# An antibody Fv on the strands and loops of a Trp-rich protein

The binder covers a surface of β-strands and adjoining loops on a TIGR02450 family Trp-rich protein from Gammaproteobacteria, where charged and polar side chains mingle with a few hydrophobic ones. Every structure and binding outcome here comes from computation, with nothing measured at the bench.

Target: MNSINPKKLLHSKWTAVQPMDKQKHFEVTRVVFDSKGQIRECMITAAYSGATLLIDWRELQSQERWLQGWR

Starting Fv: VH: QVQLQQSGPRLVRPSQTLSLTCAISGDSVSNEFAEWSWIRQSPSRGLEWLGRTNVYGSGDDDYAVSVKSRITVNPDTSRNQFTLQLNSVTPEDTALYYCARGYGGEETDLNPFDYWGQGTLVTVSS VL: QSALTQPASVSGSPGQSITISCTGTSSVKINESGVSWYQQHPDKAPKVLLYEDSKRASGVSSRFSGSKSGNTASLTISGLQAEDQADYHCSSYFVGKGWVFGGGTKLTVL

Binder residues carry H: for the heavy chain or L: for the light, and residues without a prefix belong to the target. Numbering is sequential along each chain. Each trial is compared with the parent, the best design up to that point.

## Around target His11

The first trial is L:Glu52Ser + L:Tyr93Gly, and binding is expected to decrease sharply. In the parent, L:Tyr93 of CDR-L3 lies against His11 and Glu27 and hydrogen-bonds to the latter, while L:Glu52 of CDR-L2 only grazes Arg30. The variant cannot be placed reliably on the target. Losing the tyrosine's ring and hydroxyl is a plausible cause, but the two replacements are not tested separately.

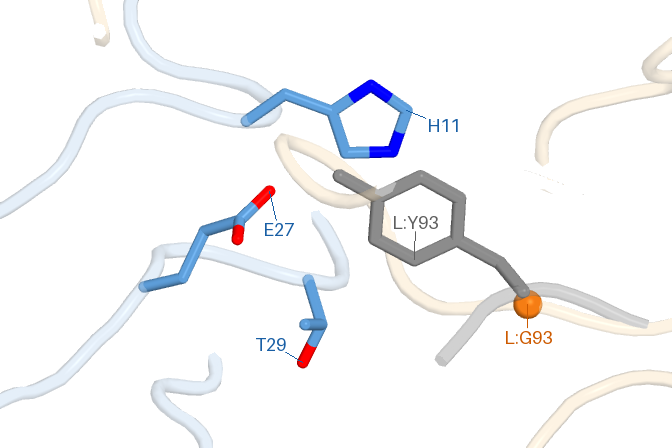
L:Tyr93Gly, laid onto the parent's pose near His11, Glu27 and Thr29, with the old side chain gray, the new one orange and target residues blue. The close-ups each come from a single predicted structure, whose polar contacts are dashed; only those that persist from model to model count as bonds in the text.

With H:Glu35Arg, the predicted hold on the target loosens. This CDR-H1 glutamate touches His11 and hydrogen-bonds to it, whereas the arginine variant has no dependable binding geometry. A longer, positive side chain is probably a poor substitute for a carboxylate that can accept a hydrogen bond from histidine.

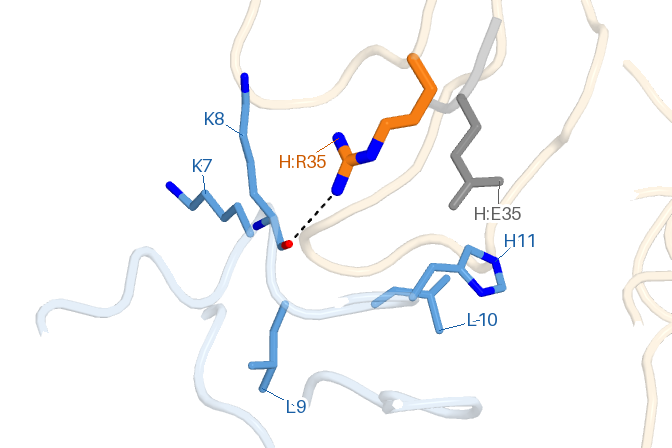
H:Glu35Arg beside the target stretch from Lys7 to His11.

## CDR-H3 and its heavy-chain neighbours

Per the model, binding after H:Asp61Asn + H:Glu107Asp moves neither up nor down. H:Asp61 of CDR-H2 brushes Lys13, and H:Glu107 of CDR-H3 skims Phe33, Asp34 and Ser35. Neither new residue keeps a consistent contact, and H:Phe33 loses its packing against the target's Phe33. These losses seem to cost little here, and the starting design remains the parent.

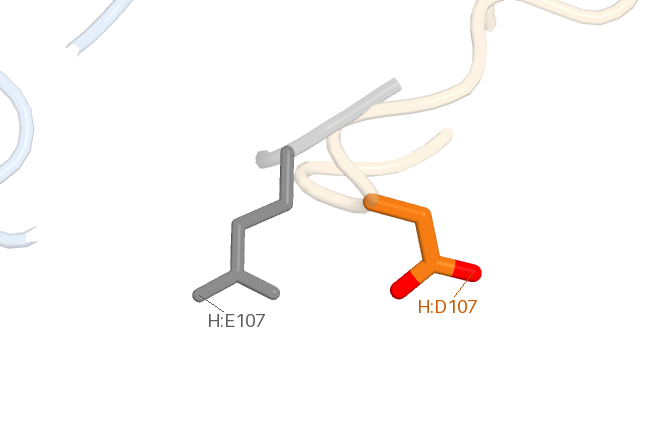
H:Glu107Asp, with the parent laid onto the new pose and no target residue near enough to draw.

Checked in silico, H:Leu110Trp looks like a downgrade. The CDR-H3 leucine has no regular partner on the target, yet with tryptophan the Fv's placement becomes uncertain. Direct contacts do not explain this, though the bulky indole may disturb the loop.

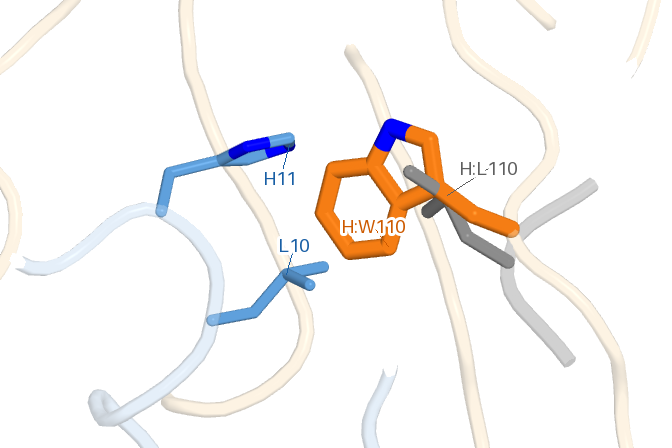
H:Leu110Trp near Leu10 and His11.

Once H:Glu32Asp + H:Asp109Gly is in place, binding is expected to increase, and this variant becomes the parent. The shorter acid in CDR-H1 keeps both the packing and the salt bridge with Lys7. In CDR-H3, H:Gly109 lightly meets Val31 and Val32, where the aspartate had no lasting contact, and H:Glu107 gains a hydrogen bond to the Ser35 backbone. The loop may be settling closer, although this trial alone cannot divide the credit.

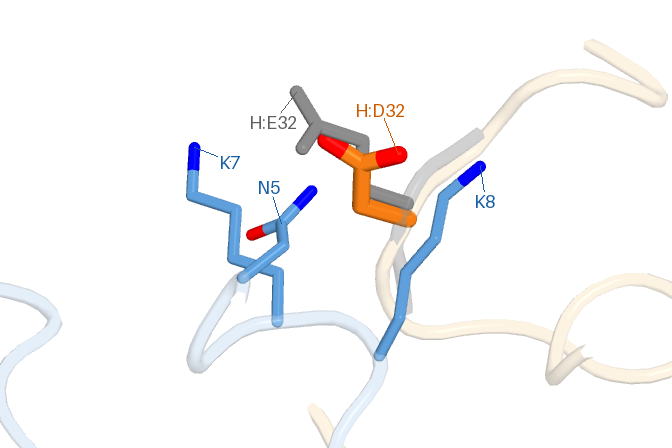
H:Glu32Asp with Asn5, Lys7 and Lys8.

With H:Phe33Tyr + H:Glu107Ser, the modelled hold loosens greatly. Either aromatic ring rests against the target's Phe33. H:Glu107, however, now contacts Asp34, bonds to the Ser35 backbone and forms a salt bridge with Arg40, while serine merely skims Val31, Val32 and Phe33. The parent's salt bridge from L:Glu52 to Arg30 also disappears. Serine's shorter reach and missing charge could explain the loss, but its effect is not isolated.

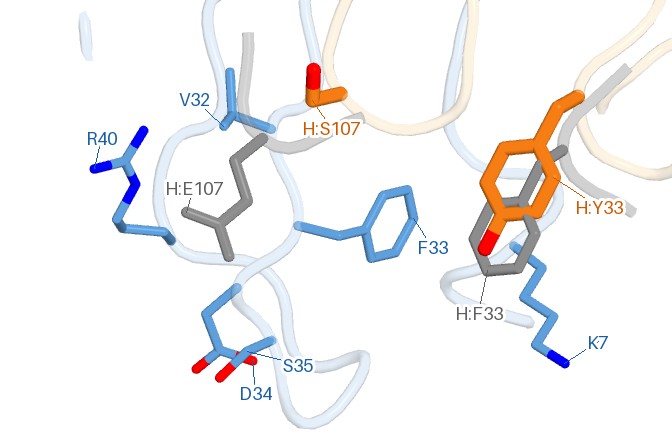
H:Phe33Tyr + H:Glu107Ser among Lys7, Phe33, Asp34, Ser35 and Arg40.

Per the model, binding after H:Gly109Asp moves steeply downward. Restoring aspartate removes the faint contacts with Val31 and Val32. Because H:Asp32 stays, this trial shows that the glycine matters in its own right. Such light contacts hardly account for the effect, so I suspect the loop benefits from glycine's backbone freedom or its lack of charge.

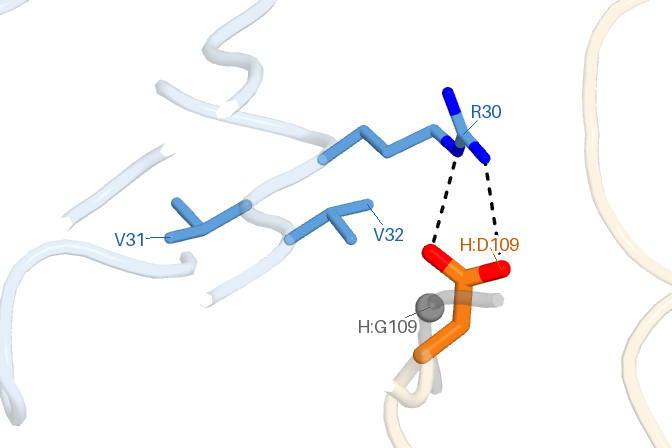
H:Gly109Asp opposite Arg30, Val31 and Val32.

## The target's strands and Ser35 loop

In silico, L:Val95Tyr looks like a severe downgrade. The CDR-L3 valine nestles among Glu27, Thr45, Ala47 and Trp70, and the tyrosine variant yields no trustworthy arrangement of the complex. A site that suits a compact, branched side chain probably lacks room for a phenol ring.

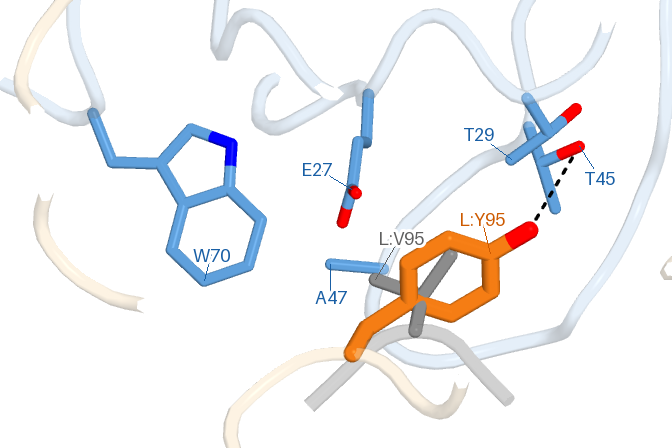
L:Val95Tyr with Glu27, Thr29, Thr45, Ala47 and Trp70.

Once H:Arg52Thr is introduced, binding is expected to decrease. The CDR-H2 arginine lies along His11 and hydrogen-bonds to it. Threonine makes no persistent contact, presumably because it is too short to span the gap.

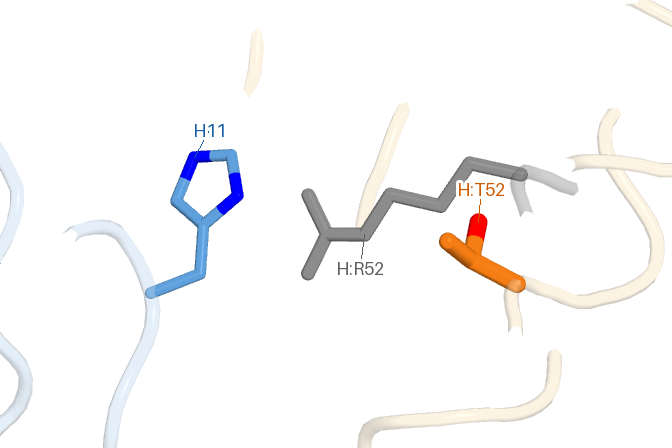
H:Arg52Thr next to His11.

With H:Glu107Tyr, the computed hold loosens. Tyrosine leans on the target's Phe33, and H:Val55 picks up a contact with His11, but the glutamate's links to Asp34, Ser35 and Arg40 are gone. Aromatic packing apparently does not repay the loss of that polar network.

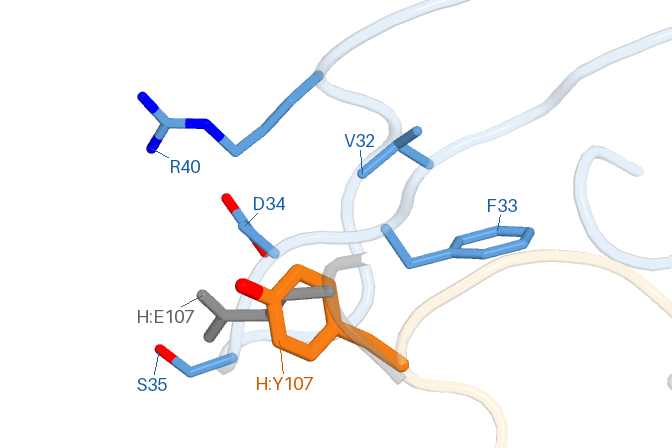
H:Glu107Tyr beside Val32 through Ser35 and Arg40.

Per the model, binding after H:Glu35Thr + H:Glu107Val falls far below the parent's. The trial removes the carboxylate that bonds to His11 along with the one that engages Ser35 and Arg40, and the resulting complex is too uncertain to read. Two polar attachments are probably lost at once, with the share of each unknown.

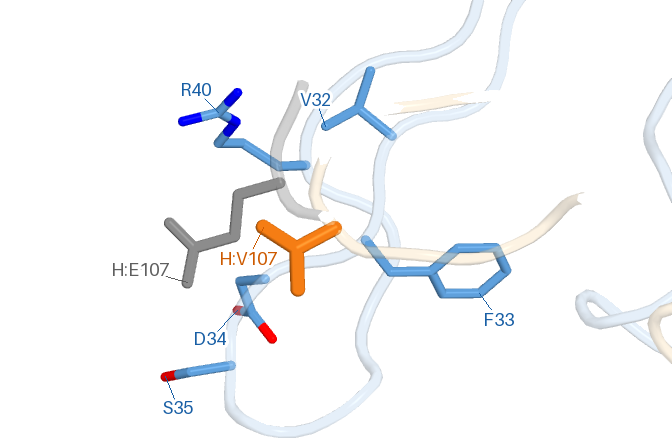
H:Glu107Val beside Val32 through Ser35 and Arg40.

## Opposite target Thr52 and Lys7

Checked computationally, L:Glu32Asp looks like an upgrade, and it is carried forward. The CDR-L1 glutamate touches Thr52 and hydrogen-bonds to its backbone, while aspartate keeps only the packing. A lost bond does not explain a gain, but a shorter side chain may fit more easily against this strand.

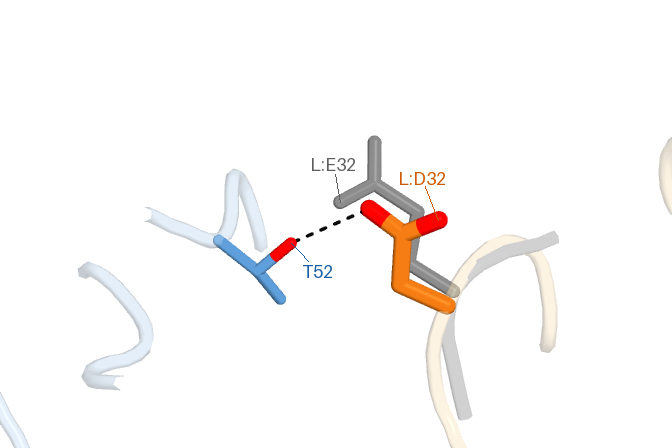
L:Glu32Asp next to Thr52.

For H:Asp32Gly + H:Arg52Gln, binding is expected to decrease greatly. Glycine gives up the salt bridge and scarcely reaches Lys7, while glutamine only brushes His11, without arginine's hydrogen bond. H:Phe33 gains packing against Lys7, but the contacts of H:Glu106 with Ser35 and L:Asp32 with Thr52 go, as does the H:Glu107 salt bridge to Arg40. The earlier threonine variant suggests that losing the arginine contributes, but the cost of losing the acid is not isolated.

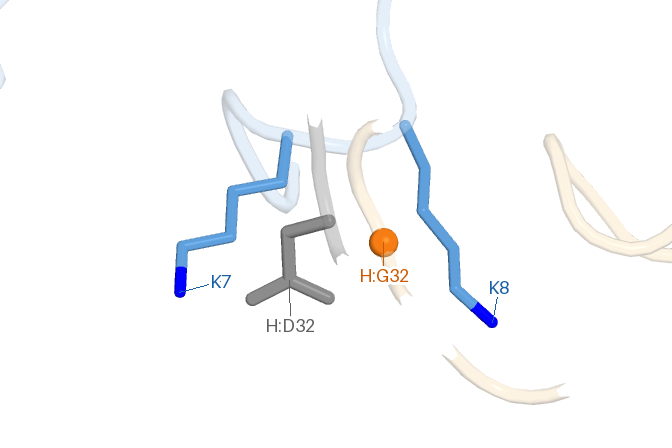
H:Asp32Gly near Lys7 and Lys8.

With L:Asp32Gly, the predicted hold tightens, giving a new parent. Aspartate's packing against Thr52 gives way to a hydrogen bond from the glycine backbone. Glutamate, aspartate and glycine thus rank better as they get smaller, which suggests that close approach of the main chain is what counts. The gain comes despite losing the H:Glu106 contact with Ser35 and the H:Glu107 salt bridge to Arg40, so neither appears indispensable.

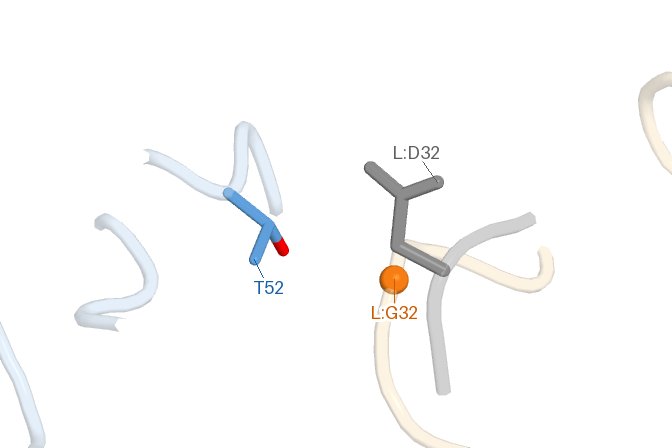
L:Asp32Gly next to Thr52.

## The heavy-chain face

Per the model, binding after H:Phe33Tyr stays about level, and the parent keeps phenylalanine. Both rings sit against the target's Phe33, and the hydroxyl adds no evident interaction. Although the parent has since changed, this points toward serine as the costly half of H:Phe33Tyr + H:Glu107Ser.

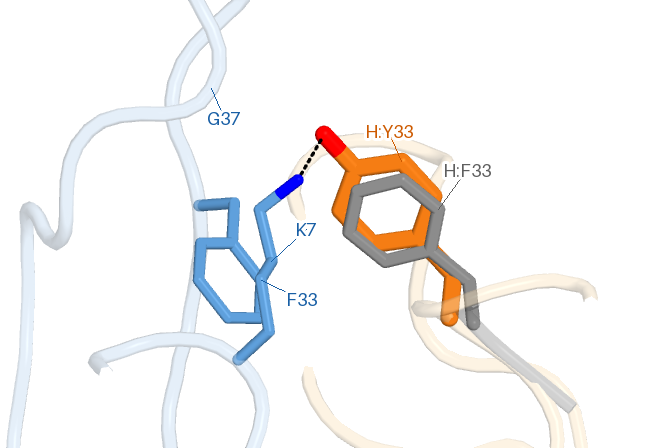
H:Phe33Tyr with the target's Lys7, Phe33 and Gly37.

Checked in silico, H:Gly57Trp + H:Thr108Trp looks like a major downgrade. In CDR-H2, glycine's slight contacts with Lys8 and Leu10 are exchanged for tryptophan packing against Ser12, Trp14 and Gln68. In CDR-H3, a glancing contact shifts from Val31 and Val32 to Arg30. H:Asp32 now meets Lys8 and H:Phe33 meets Lys7, but the H:Asp32 salt bridge to Lys7 breaks, and H:Arg52 ends up near the similarly positive Lys13. Together, the two indoles seem to push the Fv into a less favorable position.

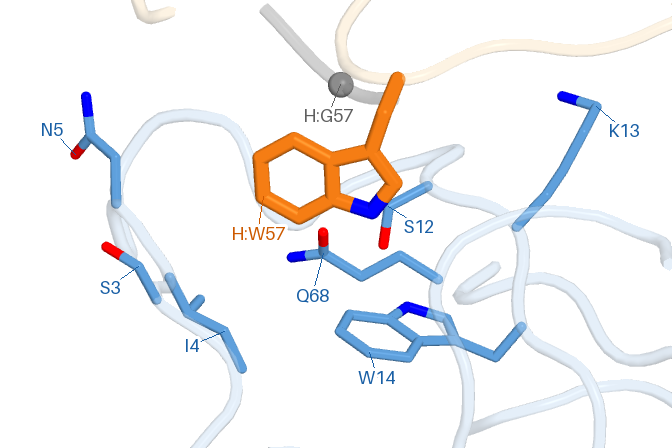
H:Gly57Trp, with the parent laid onto the new pose, near Ser12, Lys13, Trp14 and Gln68.

## The interface as a whole

The best design carries H:Glu32Asp + H:Asp109Gly + L:Glu32Gly relative to the starting Fv, and it is predicted to bind far better, with a confidently modelled interface.

Final Fv: VH: QVQLQQSGPRLVRPSQTLSLTCAISGDSVSNDFAEWSWIRQSPSRGLEWLGRTNVYGSGDDDYAVSVKSRITVNPDTSRNQFTLQLNSVTPEDTALYYCARGYGGEETGLNPFDYWGQGTLVTVSS VL: QSALTQPASVSGSPGQSITISCTGTSSVKINGSGVSWYQQHPDKAPKVLLYEDSKRASGVSSRFSGSKSGNTASLTISGLQAEDQADYHCSSYFVGKGWVFGGGTKLTVL

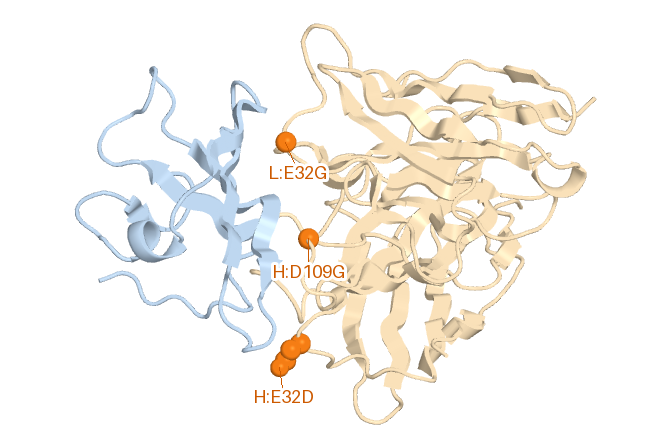
The final complex, with the target pale blue, the binder pale orange and the side chains that differ from the start as orange spheres.

On the target's strands, the predictions favor hydrogen-bonding partners for His11, supplied by the acid H:Glu35 and the long H:Arg52, and a compact hydrophobe, L:Val95, against Thr45, Ala47 and Trp70. They also support keeping L:Tyr93 bonded to Glu27, and the acids H:Asp32 and L:Glu52 paired with Lys7 and Arg30, although those groups are removed only in double replacements. Near the Ser35 loop they favor glutamate at H:107, while either phenylalanine or tyrosine serves at H:33.

At H:109 and L:32, where binder loops approach the target's strands, the predictions favor glycine over an acid. They argue against reversing the charge at H:35, shortening H:Arg52, and putting large aromatics at L:95, H:107, H:110, or H:57 and H:108 together.